The surface that this nanobody (VHH) covers is a largely nonpolar patch of strands and neighbouring loops, with a few polar and charged side chains among them. It belongs to a RING-type domain-containing protein from the zebra mussel, Dreissena polymorpha, and the sequence shown may be a single domain of that protein.

Target sequence: MKIQGTDEDSDQISQNCFHGDPITENQRLKSLLLCMRCKSKEANVLFLPCAHHRMCTECARGIEKCPVCQQTIQTSVQTFLT

Starting nanobody: QVQLQESGGGLVQAGGSLRLSCAASRSLSSGAVWNWYRQPPGMQRELVATIDDNIPIYYADSVKGRFTISRDRARNTVYLQMNSLKPEDTGVYYCNAIVIYRGYGYAEQYWGQGTQVTVSS

Predicted complex (target, then binder):
């Protein structure tokens, strides 16, 4: 299952560009790596059973329902870079 | 691309034991999160147990003290030892593995096809 979080922001400066702006695409990809709440720390908490992975440890503290899907969180797993 | 195969289900009398196995078709990363779910007749699938690496981190209240999740990394297999079985434990048991790609911002899930466990009184 993939989480699709792409927003279309078509504010392009050059009308002759046939490819997406690499800087904007890089920034969009990096935002998917960040906590959806604080947007500054990396997402490193996996919620179960829903399997959403969009929050950092600090923002996930004490929440009872997944902010993505509203399913009750039965447990969470802190993930590590590998 | 990765296939999970459960085995070990069957019919057992209340009070009995079963050990479920979930074999992966190839090695997953050491950081994979492994789960057992079950679906009782006419009910929604529920999370039963979770193991992170080799450390069990979650058991549903209904199974604590009776079920044990464990991992054999050499055999790419995760187990669910089920003791003191009750008729309420009847259902289809599914193995699930989650691989986190933090550098890519998503997780992949792999599911087995399920194995039936029936506990008669």
């Amino acid at each position: 299952m993939k989480i699709q979080g792409t927003d279309e922001d078509s504010d392009q400066i050059s009308q002759n560009c046939f490819h997406g702006d690499p800087i904007t695409e890089n920034q969009r990809l990096k935002s998917l790596l960040l906590c959806m709440r604080c947007k500054s720390k990396e997402a490193n908490v996996l919620f179960l059973p829903c399997a959403h992975h969009r929050m950092c440890t600090e923002c996930a503290r004490g929440i009872e329902k997944c902010p993505v899907c509203q399913q009750t969180i039965q447990t969470s797993v802190q993930t590590f870079l590998t | 691309q990765v296939q999970l195969q459960e085995s070990g289900g069957g019919l057992v009398q209340a009070g009995g034991s079963l050990r479920l196995s979930c074999a992966a078709s190839r090695s997953l990363s050491s950081g994979a999160v492994w789960n057992w779910y079950r679906q009782p007749p006419g009910m929604q699938r529920e999370l039963v147990a979770t193991i992170d690496d080799n450390i069990p981190i979650y058991y549903a209240d209904s199974v604590k003290g009776r079920f044990t999740i464990s991992r054999d990394r050499a055999r790419n297999t995760v187990y669910l030892q089920m003791n003191s079985l009750k008729p309420e434990d009847t259902g289809v048991y599914y193995c699930n593995a989650i691989v986190i790609y933090r550098g890519y911002g998503y997780a992949e899930q792999y599911w087995g096809q399920g194995t039936q466990v029936t506990v008669s009184s």

All structures and binding effects described here are computed, and none is measured. Numbering runs sequentially along each chain and follows no antibody scheme. Each variant is built on the baseline, the best design so far, and compared with it.

At the start, the binder's Val33, Ile98 and Ile100 gather around target Leu46, while Val33, Asp52 and Ile57 meet target Val77. Binder Thr50 lies on target Leu48, Tyr37 on Pro49, and Tyr58 on Gln74 and Thr75. In CDR3, Arg102 forms a salt bridge with target Glu42.

Swapping Asp53 to Arg in CDR2 gives a variant that ranks higher and becomes the baseline. The aspartate has no lasting contact with the target, whereas the arginine rests against target Phe80. Its longer side chain offers the ring a nonpolar surface, which plausibly outweighs the contact that binder Arg102 loses with target His53.

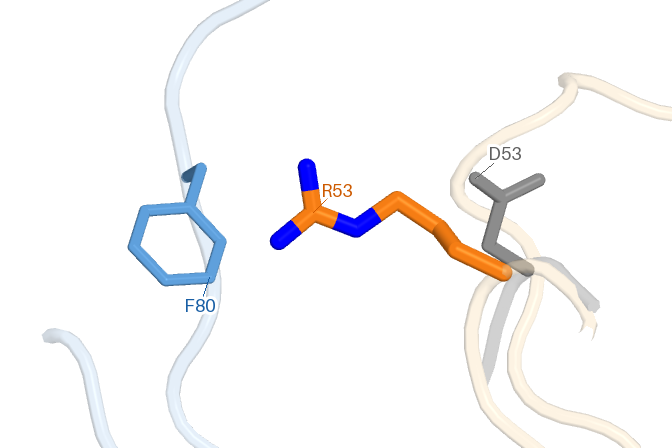
Binder Asp53 to Arg beside target Phe80, with the old side chain in gray, the new one in orange and target residues in blue. These views use one predicted model apiece and draw its polar contacts as dashes; the text follows the consensus of the predictions, so the two can differ.

Asn35 to Phe, in CDR1, is predicted to be strongly deleterious. The asparagine only grazes target Leu48, and with phenylalanine there the binder cannot be placed reliably. There may be too little room for a ring between the two proteins.

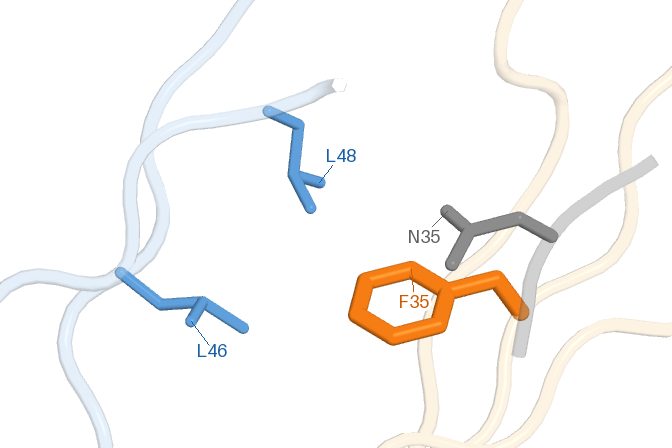
Binder Asn35 to Phe, with target Leu46 and Leu48.

With Ile57 to Leu in CDR2, the nanobody is a far better predicted binder, and the swap is carried forward. Both isomers touch target Val77, but the pose shifts. Binder framework residues Arg45 and Leu47 gain backbone hydrogen bonds to target Gln74, and Leu47 reaches Thr75. Meanwhile, binder Val33 and Asp52 leave Val77, and Thr50 leaves Leu48. Leucine branches farther from the backbone, which may let the binder settle more comfortably.

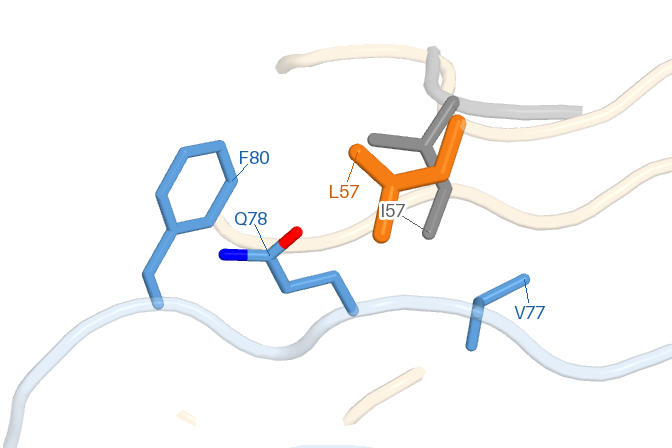
Binder Ile57 to Leu, with target Val77, Gln78 and Phe80 and the old binder superposed on the new pose.

A variant pairing Leu57 to Gln with Tyr101 to Trp ranks far lower. Gln57 still meets target Val77, and neither aromatic at binder position 101 holds a contact. The preceding shift largely reverses, taking away the framework hydrogen bonds to target Gln74. A polar amide is probably a poorer partner for valine, although the two swaps cannot be separated.

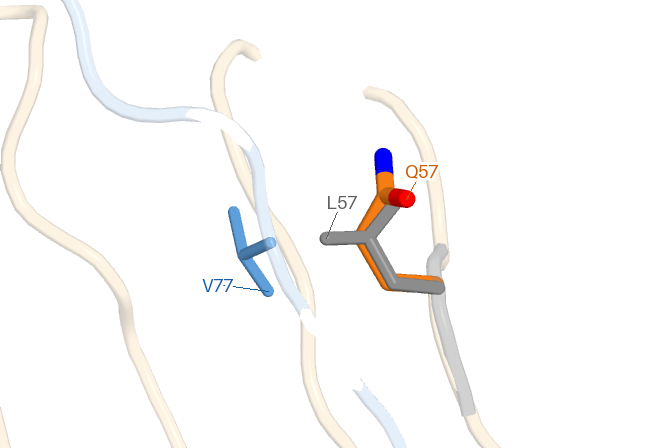
Binder Leu57 to Gln, with target Val77 and the old binder superposed on the new pose.

Together, Tyr58 to Phe, Ile100 to Val, Tyr101 to Phe and Gly105 to Ala are predicted to be deleterious. The shorter Val100 keeps target His53 but trades Leu46 for Thr79. Phe58 adds target Gln74 to its contact with Thr75, Phe101 stays clear of the target, and Ala105 brushes Leu32. The pose also moves, breaking the framework hydrogen bonds. Less cover on Leu46 could matter, but no one swap can be blamed.

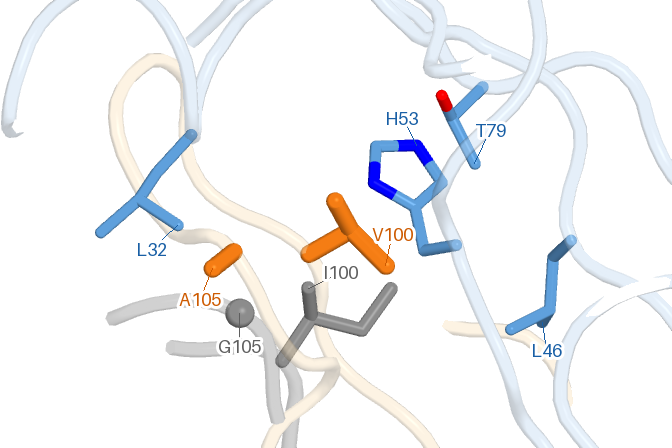
Binder Ile100 to Val and Gly105 to Ala, with target Leu32, Leu46, His53 and Thr79.

Combining Thr50 to Phe with Ile100 to Thr makes a much poorer predicted binder, for which no dependable pose emerges. In the baseline, Thr50 touches target Val77, and Ile100 touches Leu46 and His53. Added bulk at the first site, added polarity at the second, or both could be responsible.

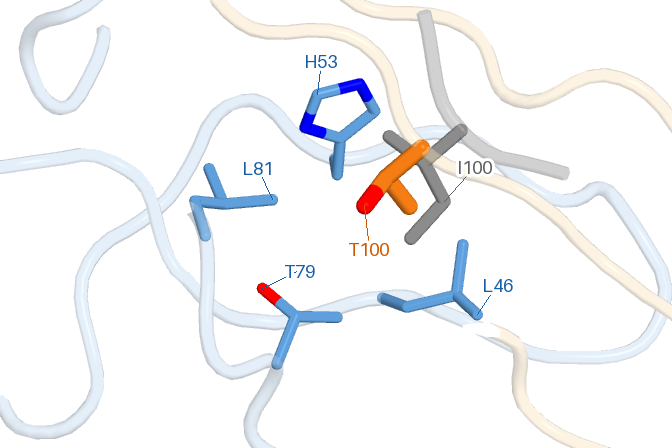
Binder Ile100 to Thr, with target Leu46, His53, Thr79 and Leu81.

Arg53 to Leu is predicted to be neutral, so the baseline keeps its arginine. Leucine lies against target Phe80 as arginine does, and binder Arg102 picks up target Leu81. This suggests that position 53 contributes through nonpolar contact, or simply by no longer being aspartate, and needs no positive charge.

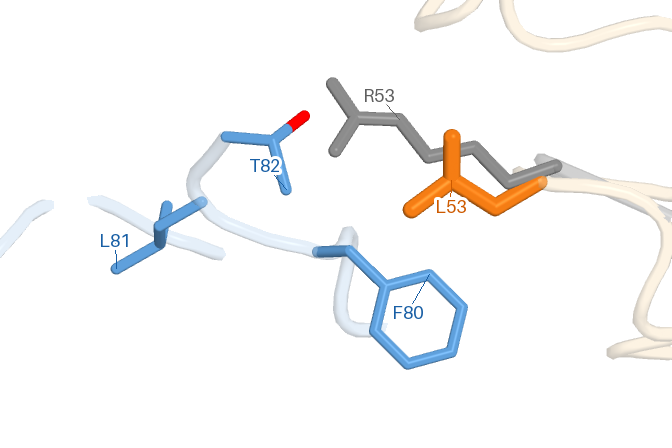
Binder Arg53 to Leu, with target Phe80, Leu81 and Thr82.

The double swap of Asp52 to Tyr and Gly103 to Tyr ranks higher, and both enter the baseline. Asp52 touches target Phe80 and hydrogen-bonds to its backbone. Tyr52 keeps that bond, adds one to the backbone of Leu81, and lies against Val77 and Leu81. Tyr103 only skims target Leu33, much as the glycine does. In the shifted pose, binder Val33 returns to Val77 and Thr50 to Leu48, while the framework bonds to Gln74 go. The contacts point to Tyr52, whose ring and hydroxyl suit nonpolar side chains beside exposed backbone, though it is not tested alone here.

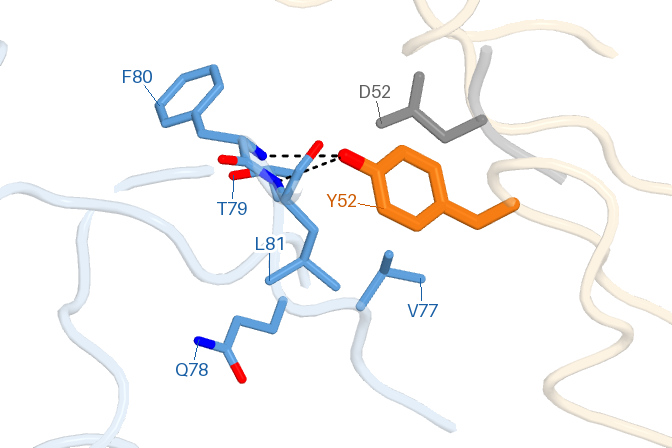
Binder Asp52 to Tyr, with the target stretch from Val77 to Leu81.

Tyr52 to Gly ranks far lower. Without a side chain, the position loses all its target contacts, and binder Val33 and Leu57 also come off Val77. The framework hydrogen bonds to target Gln74 return but evidently do not compensate. The tyrosine therefore appears to anchor this side of the interface.

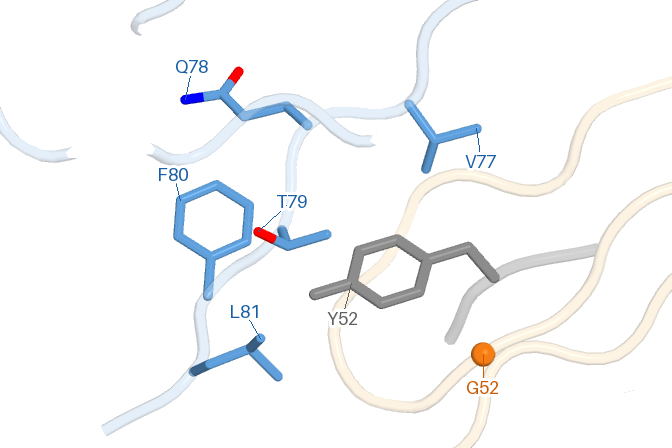
Binder Tyr52 to Gly, with the target stretch from Val77 to Leu81.

Changing Ile100 to Pro in CDR3 yields a poorer predicted binder. Isoleucine reaches target Leu46, His53 and Phe80, whereas proline keeps only His53 of these and turns to Thr79 and Leu81. As with valine, Leu46 slips out of reach, which suggests that the length of isoleucine matters. Proline may also constrain the loop unfavorably.

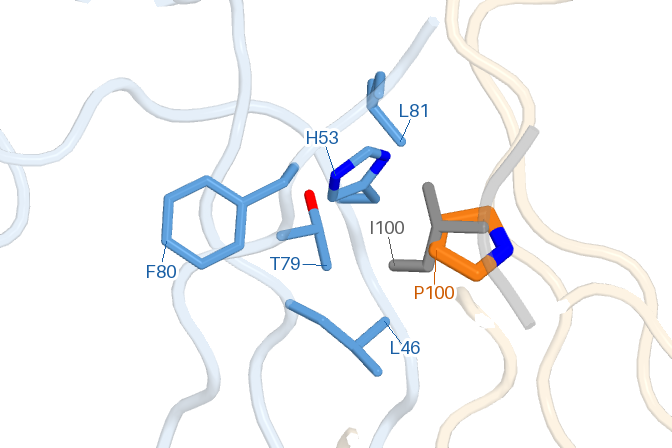
Binder Ile100 to Pro, with target Leu46, His53, Thr79, Phe80 and Leu81.

Thr50 to Tyr, in CDR2, is predicted to be deleterious. The tyrosine retains target Leu48, adds Thr75 and Val77, and hydrogen-bonds to the backbone of Ser76. However, the pose shifts, and although the framework bonds to Gln74 reappear, binder Leu57 loses Val77, Tyr58 loses Gln74 and Ile100 loses Phe80. The ring seems to win its own contacts at the expense of other residues.

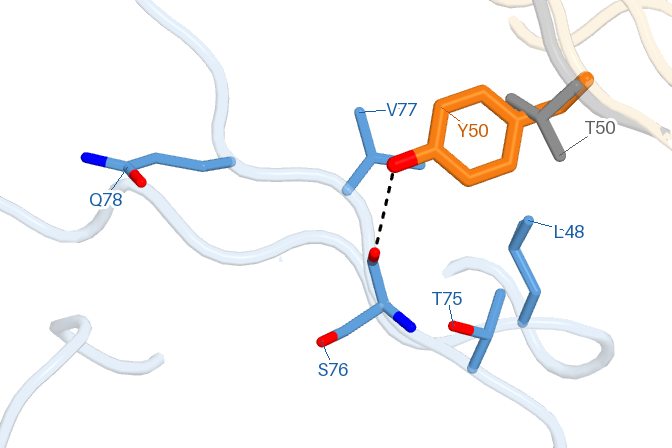
Binder Thr50 to Tyr, with target Leu48 and Thr75 to Gln78 and the old binder superposed on the new pose.

A variant carrying Val33 to Arg, Thr50 to Trp, Arg102 to Met and Gly105 to Trp ranks far lower, and its placement on the target is uncertain. It puts a charge where valine meets target Leu46 and Val77, brings a large ring to Leu48, and removes the charge that pairs with Glu42. It also adds bulk near target Leu33. Any of these could contribute.

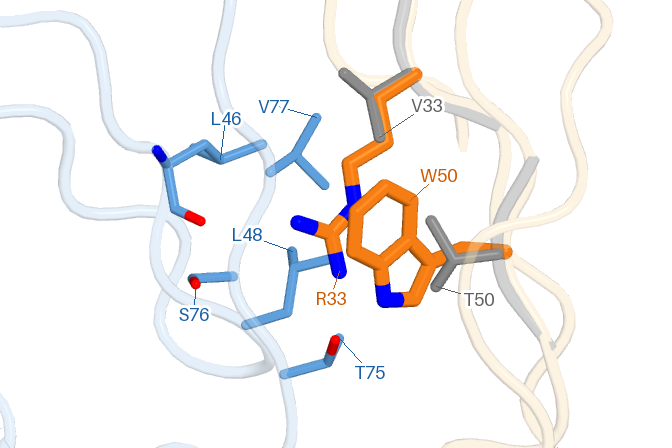
Binder Val33 to Arg and Thr50 to Trp, laid onto the earlier design's pose, with target Leu46, Leu48, Thr75, Ser76 and Val77.

Ala32 to Thr, Ile100 to Pro, Tyr101 to Gly and Ala107 to Pro together make a much poorer predicted binder. Pro100 holds only target Thr79, giving up Leu46, His53 and Phe80, and the salt bridge from binder Arg102 to Glu42 breaks. Pro107 now meets target His53 and Gly101 grazes it, while Thr32 makes no lasting contact. Since Pro100 is unfavorable alone, it probably explains part of the drop, and the other CDR3 swaps may reshape the loop further.

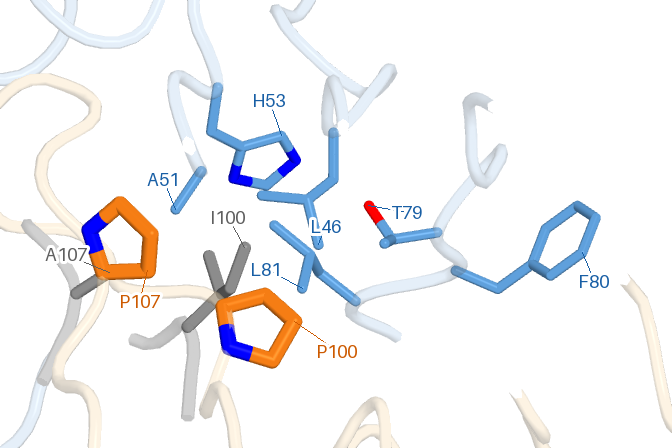
Binder Ile100 to Pro and Ala107 to Pro, with target Leu46, Ala51, His53, Thr79, Phe80 and Leu81.

Replacing Tyr52 with Arg lowers the ranking. The arginine touches target Thr79 and hydrogen-bonds to its backbone, but the tyrosine's contacts with Val77, Phe80 and Leu81 disappear, and binder Thr50 leaves Leu48. The drop is smaller than with glycine, so a long polar side chain may supply part of what the tyrosine offers.

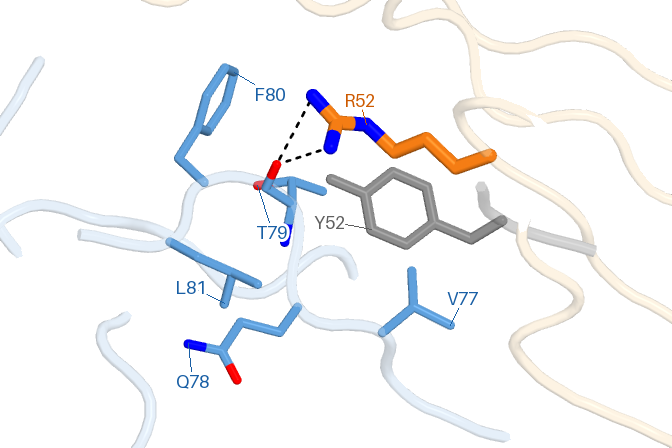
Binder Tyr52 to Arg, with the target stretch from Val77 to Leu81.

The combination of Val33 to Gly, Tyr52 to Glu, Arg102 to Lys and Tyr103 to Gly is predicted to be strongly deleterious. No trustworthy pose is found, so new contacts cannot be read. Both Val33 and Tyr52 cover target Val77 in the baseline, and removing them together is a likely cause, though the CDR3 swaps may share in it.

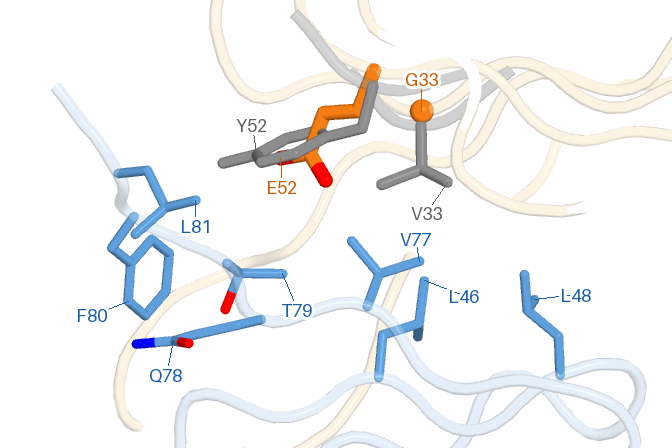
Binder Tyr52 to Glu and Val33 to Gly, laid onto the earlier design's pose, with target Leu46, Leu48 and Val77 to Leu81.

With Thr50 to Glu, the variant ranks far lower. The binder takes a different pose, in which the glutamate sits by target Ala51 and hydrogen-bonds to His52, away from Leu48. Burying a carboxylate against leucine is costly, which may be why the earlier arrangement is abandoned.

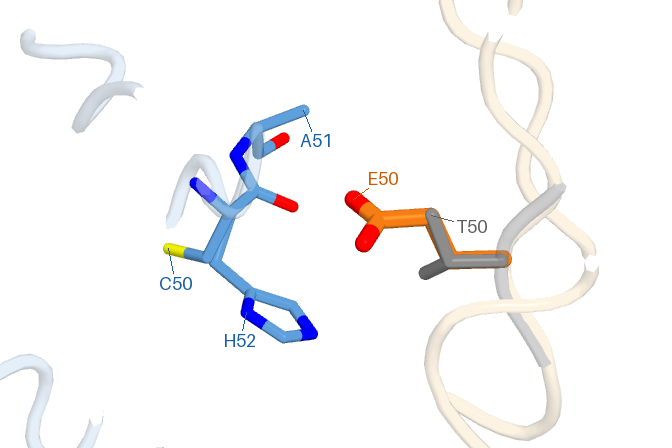
Binder Thr50 to Glu, with target Cys50, Ala51 and His52 and the old binder superposed on the new pose.

Reverting Leu57 to Ile gives a poorer predicted binder. Either residue touches target Val77, but the pose shifts and binder Ile100 loses target Phe80, while Tyr52 and Arg53 gain contacts with it. These exchanges do not clearly explain the result. Still, leucine beats isoleucine in two backgrounds, which points to a preference for its shape.

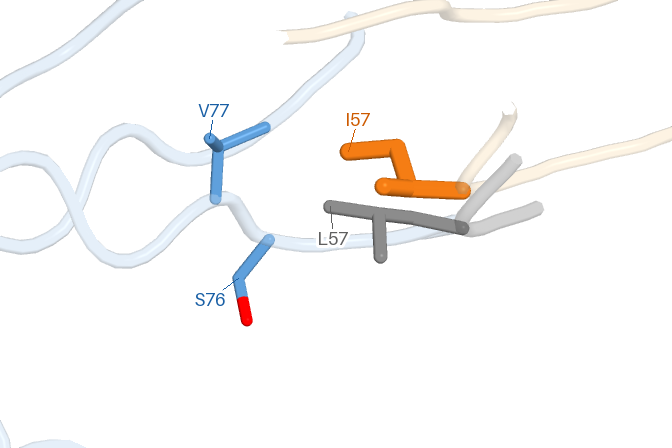
Binder Leu57 to Ile, with target Ser76 and Val77.

Gly31 to Asn, Tyr58 to Phe, Tyr106 to Asp and Ala107 to Pro are jointly predicted to be beneficial, and all four are carried forward. Three positions that had no lasting contact now engage the target: Asn31 meets Leu81, Asp106 forms a salt bridge with Arg54, and Pro107 rests on His53. Phe58 keeps target Gln74 and Thr75, so the hydroxyl seems dispensable. Binder Ile100 and Arg102 leave Phe80 and gain Leu81 and Leu32, respectively. The new charge pair is an appealing explanation, but no swap is isolated, and Phe58 and Pro107 each also occur in a lower-ranking combination.

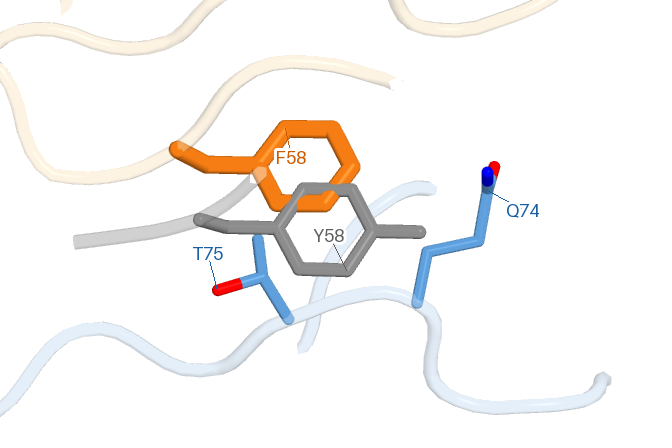
Binder Tyr58 to Phe, with target Gln74 and Thr75.

Ile98 to Tyr, in CDR3, ranks lower. The ring keeps target Leu46 and adds Leu48 and Ala51, and binder Asp106 gains contacts along target His52 to Arg54. In exchange, binder Arg102 loses target Leu32 and its backbone hydrogen bond with Leu33, and Tyr103 loses Lys30. Extra bulk at the base of the loop may pull its tip away from the target.

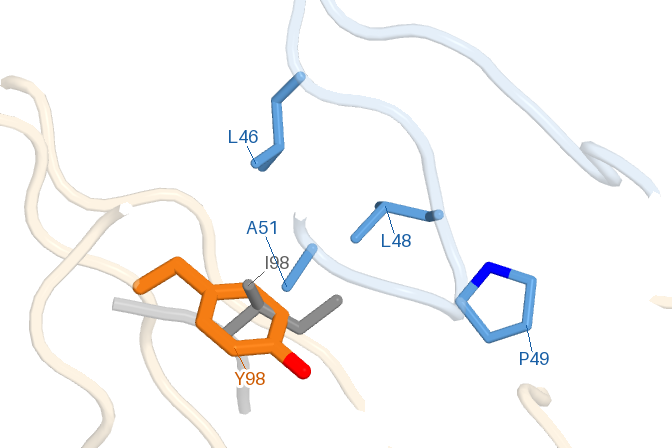
Binder Ile98 to Tyr, with target Leu46, Leu48, Pro49 and Ala51.

The best design overall carries Gly31 to Asn, Asp52 to Tyr, Asp53 to Arg, Ile57 to Leu, Tyr58 to Phe, Gly103 to Tyr, Tyr106 to Asp and Ala107 to Pro. It ranks far higher than the starting nanobody, and its interface is predicted with confidence.

Final nanobody: QVQLQESGGGLVQAGGSLRLSCAASRSLSSNAVWNWYRQPPGMQRELVATIYRNIPLFYADSVKGRFTISRDRARNTVYLQMNSLKPEDTGVYYCNAIVIYRYYGDPEQYWGQGTQVTVSS

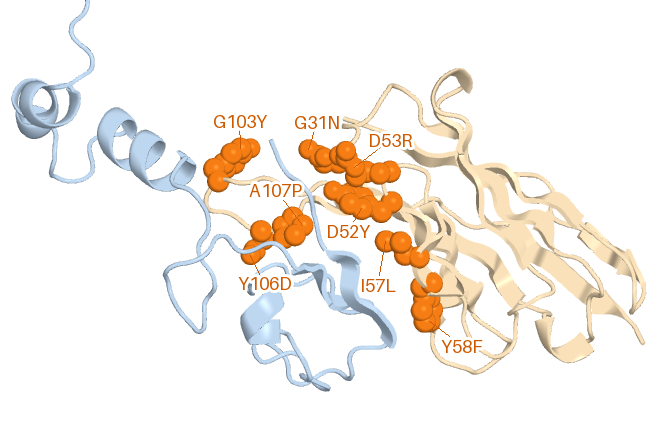
The whole final complex, with the target in pale blue, the binder in pale orange and the side chains that differ from the start as orange spheres.

For this target, the predictions favor a close nonpolar fit over Leu46, Leu48 and Val77. On the binder, that means compact Val33, Ile98 and Ile100 around Leu46, a small uncharged Thr50 on Leu48, and leucine at position 57 against Val77. Tyrosine is favored at position 52, where it covers Val77 while hydrogen-bonding to the backbone of target Phe80. Position 53 accepts arginine or leucine, and an aromatic residue at 58 lies over target Gln74 and Thr75.

Around this core, the favored design pairs binder Arg102 with target Glu42 and binder Asp106 with target Arg54, and lays its CDR3 tip along target Leu29 to Leu33. These features are less certain, because none is tested by a single swap.

The predictions argue against aromatic rings at binder positions 35, 50 and 98, a negative charge at 50, proline at 100, and glycine or arginine in place of Tyr52. They also caution against judging a larger side chain by its own contacts, since it can gain partners while displacing others across the interface.